A protein surface that mixes charged, polar and apolar groups asks a binder to bury hydrocarbon without stranding a charge or a hydrogen-bond partner. The largely helical site considered here, on a 4Fe-4S cluster-binding domain-containing protein from Chloracidobacterium sp., poses this problem to a 116-residue nanobody. All structures and binding effects described are computed, not measured.

The target sequence is: MKLPTSTDSAFDDNQSIWLYRIYHNSVVDGPGRRSVVQVSGCSIRCPGCYVPDTHDRHNGKLVSVSSIVRKVLSRSAEHDGVTILGGEPFDQAGPVAELVSRLNRFNQQILVYSGNTLETLIARHDPCVDYILPILMF

The starting nanobody is: EVQLVESGGGQVETGGSLRLSCQASGSTLIPYLFAWFRQRPGKEREFVATILEDGITTTYGSSVKGRFTISRDNAKSTVYLQMNSLKPEDTAVYYCYALWPYFDSWGQGTQVTVSS

Structure prediction before any mutation:
């Protein structure tokens, strides 16, 4: 009752993400100038992957979603949008859905890259995955 | 446990000014950011302004930029919204928001009414 009804209350507010790094001013990770959240951990492990260090989640750090939002928003006047990639963001669909939900509140343009096919993701029947699907890029 | 309490809402004529305040209680931490959102009649809640803990890094919604100013006083755990050159379309419930290290919180809202 104390909180307004505006919300994505279906997602846990205290989650963390295995994070490889955040970098800014990328012009190669989507349209325009991007702030990039690069997650750590990837169950796909594609042959010839350009970022094999992100396959093992322990090459990253466990970081709260709130801390990531703060870091991304510190550059909101400079970037055209936010890109989430990694690793494999859908291996952490719960906390990634929370991150997307929070950034949407601040009118951030968000894209997610995945090594999964759309068919594979739909077949999971996971509400967190389904929440992210509209902003998926190949 | 954390509470955000807005104050300063009310009625004002077109062209007038109001200053909203929101005080955080129930934590010794400094929020990573404060923000203001508003919900105009018949519309979805929309972003108004943010300010980070440095008290300097701010962003504004396009409809309020140049007219509204967000500021904060960390010693008082308080965020402010100075609203100048008010228009009837600024009529809304204004909500205080705070982002903390592991959660966020919302105020209950304060009504601002701008009469012609």
């Amino acid at each position: 009752m104390k909180l307004p009804t505006s919300t994505d209350s279906a997602f846990d507010d205290n989650q963390s993400i295995w994070l490889y790094r955040i970098y800014h001013n990328s012009v190669v990770d989507g349209p325009g100038r991007r702030s990039v959240v690069q997650v750590s951990g990837c169950s796909i492990r594609c042959p010839g992957c350009y970022v094999p260090d992100t396959h093992d989640r322990h090459n990253g750090k466990l970081v709260s979603v709130s801390s990531i939002v703060r870091k991304v928003l510190s550059r909101s006047a400079e970037h055209d949008g936010v890109t989430i990639l990694g690793g494999e963001p859908f291996d952490q669909a719960g906390p990634v859905a929370e991150l997307v939900s929070r950034l949407n509140r601040f009118n951030q343009q968000i894209l997610v890259y995945s090594g999964n096919t759309l068919e594979t993701l739909i077949a999971r029947h996971d509400p967190c995955v389904d929440y992210i699907l509209p902003i998926l890029m190949f | 446990e954390v509470q955000l309490v807005e104050s300063g809402g009310g009625q004002v004529e077109t062209g007038g000014s109001l200053r909203l305040s929101c005080q955080a209680s129930g934590s010794t931490l400094i929020p990573y950011l404060f923000a203001w959102f508003r919900q105009r009649p018949g519309k979805e809640r929309e972003f108004v302004a943010t300010i980070l803990e440095d008290g300097i890094t701010t962003t504004y919604g396009s409809s309020v930029k140049g007219r509204f100013t967000i500021s904060r006083d960390n010693a008082k755990s308080t965020v402010y919204l100075q609203m100048n050159s008010l228009k009837p379309e600024d009529t809304a419930v204004y909500y205080c928001y705070a982002l903390w290290p592991y959660f966020d919180s919302w105020g209950q809202g304060t009504q601002v009414t701008v009469s012609s």

Residues are numbered sequentially along each chain, not by an antibody scheme. Each mutant is compared with the baseline, the best design so far.

The first mutant, p.Tyr32Ser, removes a CDR1 ring that lies against target Ser66, Ser67 and Arg70. The predicted affinity conferred by this swap trails that of the baseline by a wide margin. No reliable binding mode emerges, plausibly because serine keeps a hydroxyl but cannot cover this stretch of helix.

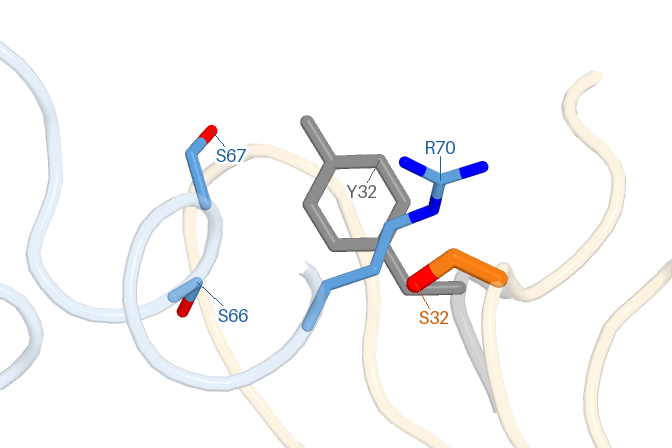
The p.Tyr32Ser swap, with the old side chain gray, the new one orange, and target Ser66, Ser67 and Arg70 blue. Dashes in these pictures mark polar contacts in a single prediction; only those that persist from model to model count as bonds in the text.

In CDR3, p.Leu99Thr replaces a leucine resting on target Ser66 and Val69. With this swap, the computed affinity falls. Threonine only grazes target Arg102, and binder Pro101 loses its backbone hydrogen bond to target Ser66. Binder Leu52, Glu53 and Thr59 gain contacts with target Leu73, Arg70 and Ser76, respectively, but these apparently cannot replace the leucine's apolar packing.

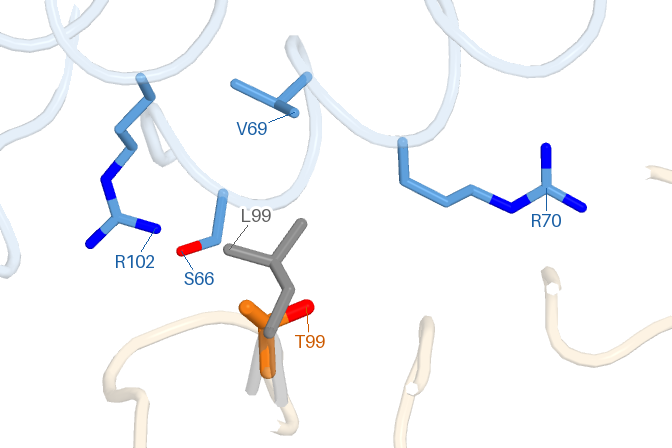
The p.Leu99Thr swap beside target Ser66, Val69, Arg70 and Arg102.

The mutant p.Ala35Phe enlarges a CDR1 residue that just reaches target Phe106. After this swap, the binder is expected to show a large loss in affinity. It can no longer be placed with confidence, which suggests that the space beside the target ring admits a methyl group but not a second ring.

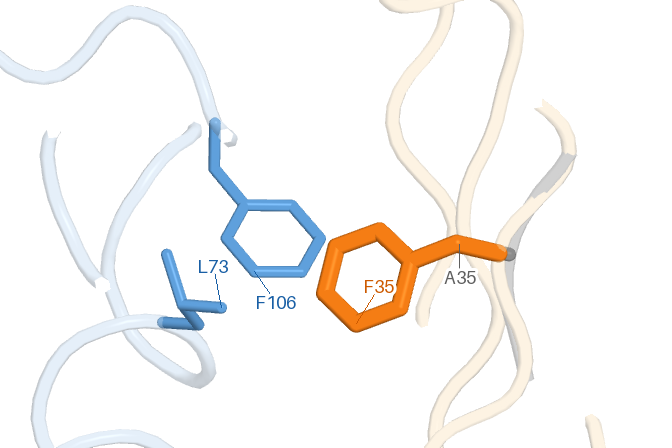
The p.Ala35Phe mutant laid onto the baseline pose, with target Leu73 and Phe106.

Nearby, p.Leu33Phe alters a CDR1 leucine packed against the same target Phe106. The binder with this swap is predicted to bind far less avidly than the baseline. Its orientation is unresolved; since both side chains are hydrophobic, the likely difficulty is the greater size and flat shape of phenylalanine.

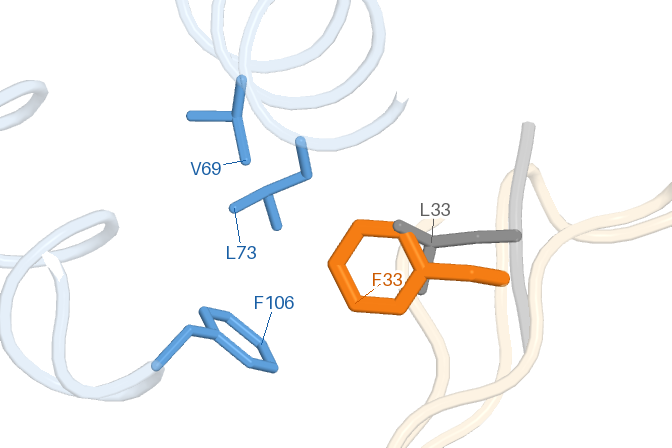
The p.Leu33Phe swap with target Val69, Leu73 and Phe106.

The swap p.Tyr97Leu exchanges a CDR3 aromatic residue, also in contact with target Phe106, for an aliphatic one. The modelled affinity it confers lies far below that of the baseline. No dependable complex is obtained, perhaps because leucine lacks the reach and broad face with which tyrosine meets the target ring.

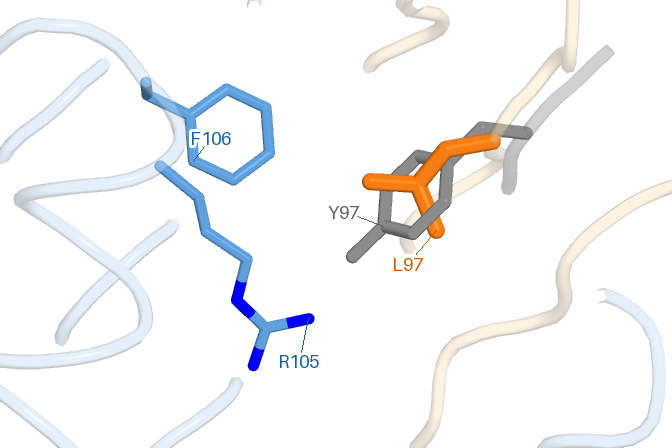
The p.Tyr97Leu swap near target Arg105 and Phe106.

The mutant p.Asp104Glu lengthens a CDR3 acid that forms a salt bridge with target Arg105 but lies near the like charge of target Asp13. With this swap, the predicted affinity rises. Glutamate keeps that bridge, leaves the vicinity of Asp13, and both packs and pairs with target Arg102. Elsewhere, binder Phe47 meets target Asn107 and binder Thr59 hydrogen-bonds to target Ser76, while binder Pro101 loses its bond to target Ser66. The extra methylene probably lets one carboxylate serve two arginines, and Glu104 enters the baseline.

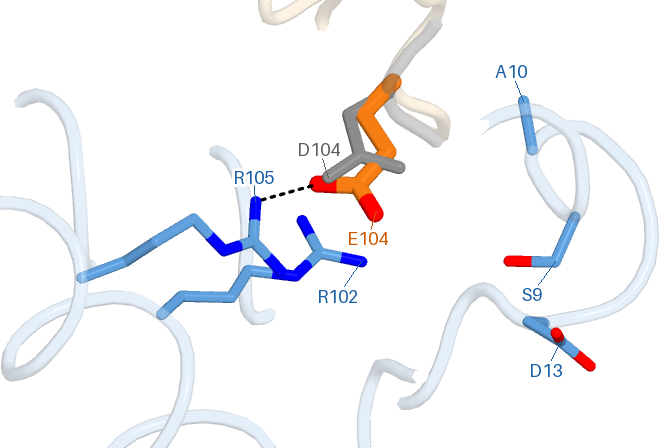
The p.Asp104Glu swap among target Asp13, Arg102 and Arg105.

In CDR2, p.Leu52Phe changes a leucine that sits against target Ser74. After this swap, the binder shows a computed gain in affinity over the baseline. The ring spans target Arg70, Leu73 and Ser74, and this broader packing seems to outweigh the loss of the hydrogen bond from binder Thr59 to target Ser76. Phe52 is carried forward with Glu104.

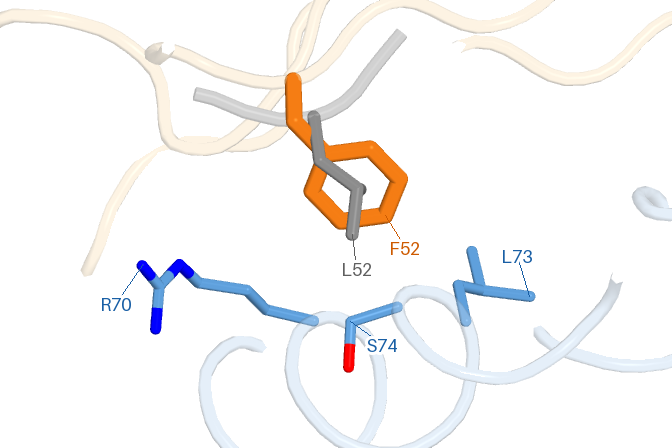
The p.Leu52Phe swap beside target Arg70, Leu73 and Ser74.

The swap p.Ile30Pro concerns a CDR1 residue with no persistent target contact. The resulting binder is expected to bind about as avidly as the baseline. Proline likewise stays clear of the target, which may explain why its backbone constraint is tolerated. The baseline keeps isoleucine.

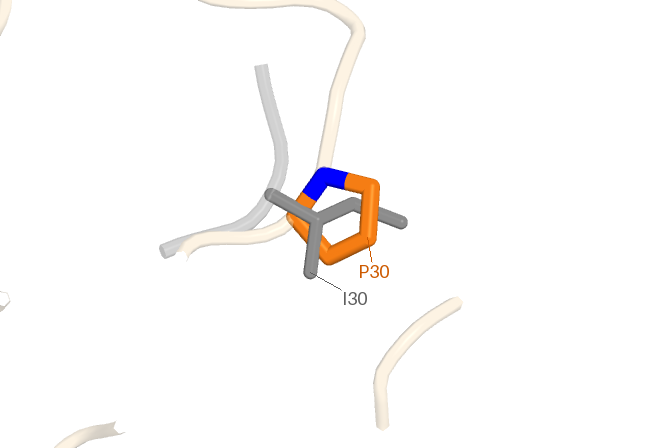
The p.Ile30Pro swap, with no target residue close enough to draw.

The mutant p.Glu104Tyr replaces the binder carboxylate paired with target Arg102 and Arg105. The affinity predicted for it falls far short of the baseline's. The binder finds no convincing placement, presumably because a bulky, neutral phenol can form neither salt bridge.

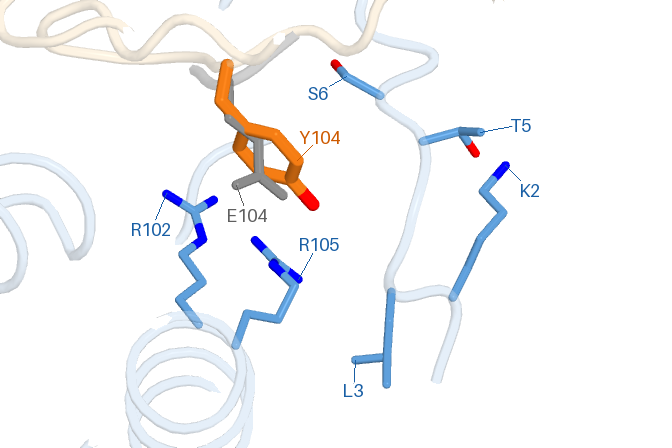
The p.Glu104Tyr mutant laid onto the baseline pose, near target Lys2, Leu3, Arg102 and Arg105.

The adjacent swap, p.Phe103Arg, introduces a charge where CDR3 lightly brushes target Phe11, Asp13, Asn14 and Ser66. With it, the modelled affinity stays about where it was. Arginine only skims target Ser66, binder Leu99 loses a contact with target Arg70, and binder Glu104 approaches the like charge of target Glu98. The position appears too peripheral to matter much, and the swap is not kept.

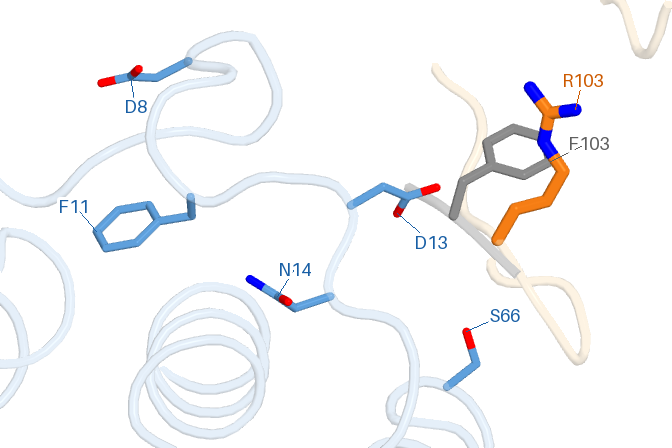
The p.Phe103Arg swap with target Phe11, Asp13, Asn14 and Ser66.

The mutant p.Phe52Tyr adds a hydroxyl to the CDR2 ring covering target Arg70, Leu73 and Ser74. After this swap, the binder is predicted to suffer a large loss in affinity. No trustworthy arrangement is found. A site that accepts leucine and phenylalanine may offer the hydroxyl neither room nor a hydrogen-bond partner.

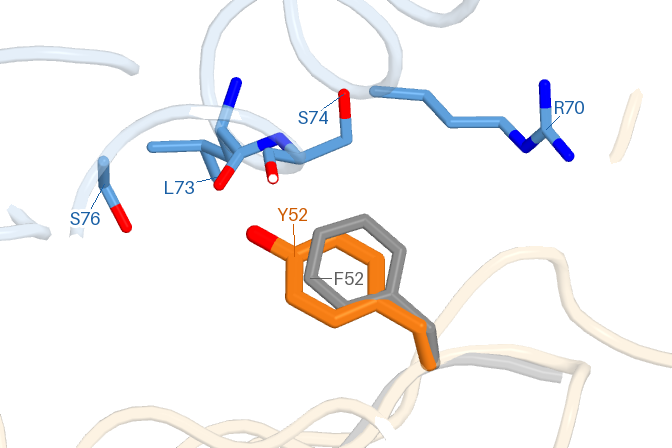
The p.Phe52Tyr mutant laid onto the baseline pose, with target Arg70, Leu73, Ser74 and Ser76.

In CDR1, p.Tyr32Thr puts a small, branched alcohol in place of the ring lying on target Ser66, Ser67 and Arg70. By computation, this binder should bind less avidly than the baseline. Threonine retains only a marginal contact with target Arg70. Together with the serine result, this suggests that a hydroxyl cannot substitute for the ring's surface.

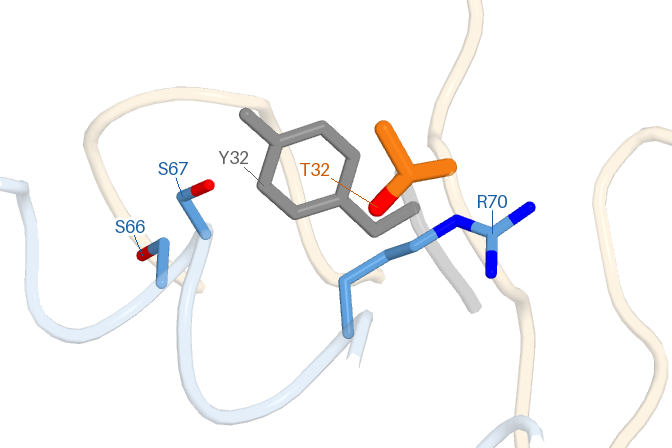
The p.Tyr32Thr swap beside target Ser66, Ser67 and Arg70.

The swap p.Tyr102Asn shortens a CDR3 side chain that makes only glancing contact with target Asn14 and Ser66. The predicted affinity it confers roughly equals that of the baseline. Asparagine lies loosely by target Asp13, Asn14, Ser64 and Ser66, so the ring seems to contribute little. The baseline is unchanged.

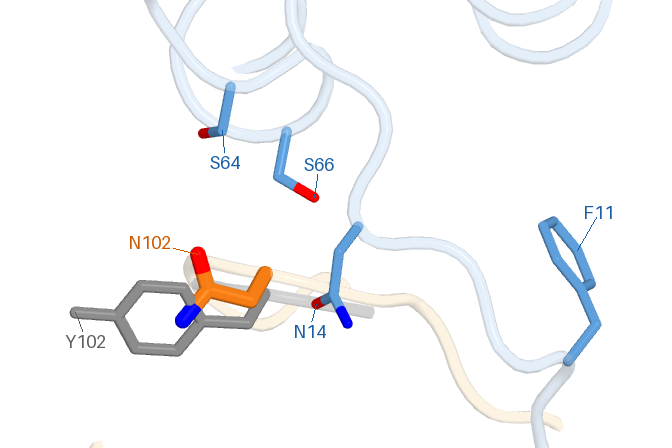
The p.Tyr102Asn swap near target Phe11, Asn14, Ser64 and Ser66.

The mutant p.Pro101Glu alters a CDR3 residue whose backbone hydrogen-bonds to target Ser64. With this swap, the computed affinity remains about level. Glutamate bonds to target Ser64 and Ser66 through its backbone and adds a further hydrogen bond to Ser64. However, binder Leu99 leaves target Arg70, and binder Glu104 loses its packing and salt bridge with target Arg102. Gains and losses plausibly cancel, and proline stays.

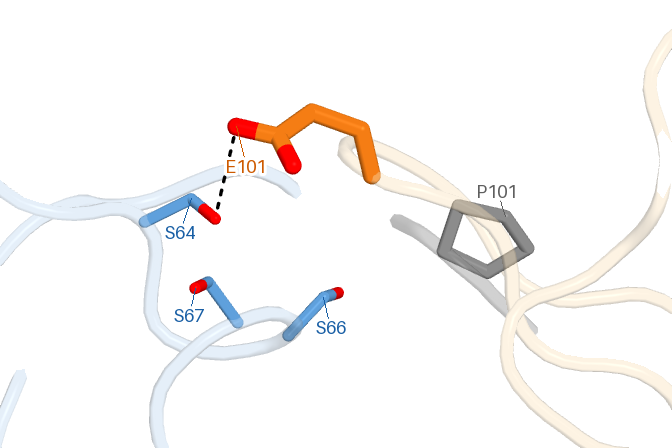
The p.Pro101Glu swap with target Ser64, Ser66 and Ser67.

The swap p.Tyr102Arg places a long cation where the binder's tyrosine skirts target Asn14 and Ser66. After it, the binder is expected to show a gain in affinity over the baseline. The binder shifts on the target, its new arginine only brushes target Gln15, Ser64 and Ser66, and its Glu104 comes near the like-charged target Glu98. These contacts do not explain the gain, but the swap is carried forward.

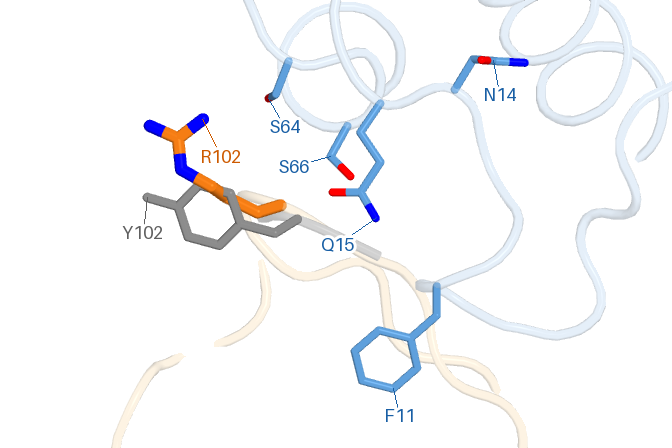
The p.Tyr102Arg swap among target Phe11, Asn14, Gln15, Ser64 and Ser66.

The best design overall is p.Leu52Phe + p.Tyr102Arg + p.Asp104Glu. Its predicted affinity far exceeds that of the starting nanobody, although its interface is modelled with only moderate confidence.

Its sequence is: EVQLVESGGGQVETGGSLRLSCQASGSTLIPYLFAWFRQRPGKEREFVATIFEDGITTTYGSSVKGRFTISRDNAKSTVYLQMNSLKPEDTAVYYCYALWPRFESWGQGTQVTVSS

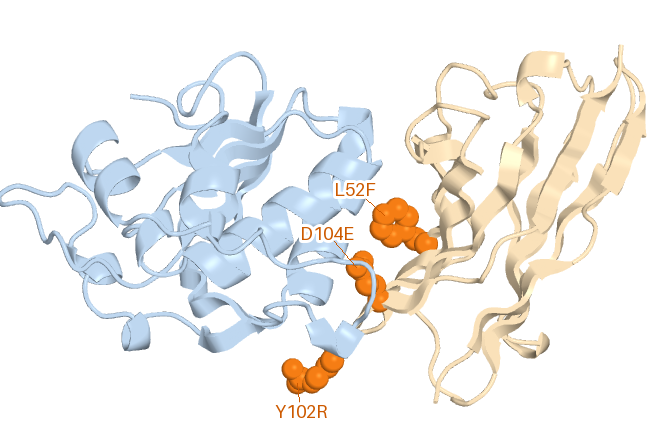
The final complex, with the target pale blue, the binder pale orange, and side chains that differ from the start as orange spheres.

Taken together, the predictions favor a closely fitted hydrophobic enclosure for target Phe106, built from binder Leu33, Ala35, Phe37, Phe47 and Tyr97. Along the target helix from Ser66 to Ser74, they favor broad packing by binder Tyr32, Leu99 and an unsubstituted ring at position 52. A salt bridge from binder Glu53 to target Arg70 and backbone bonds from binder Trp100 and Pro101 to target Ser66 and Ser64 accompany this packing. Binder position 104 is best served by an acid long enough to reach target Arg102 and Arg105, and binder position 102 by arginine, for unclear reasons.

The swaps tried at binder positions 30, 101 and 103 make little predicted difference. The predictions argue against enlarging binder residues 33 or 35 to phenylalanine, shrinking 32, 97 or 99, adding a hydroxyl to the ring at 52, or trading the acid at 104 for a neutral aromatic.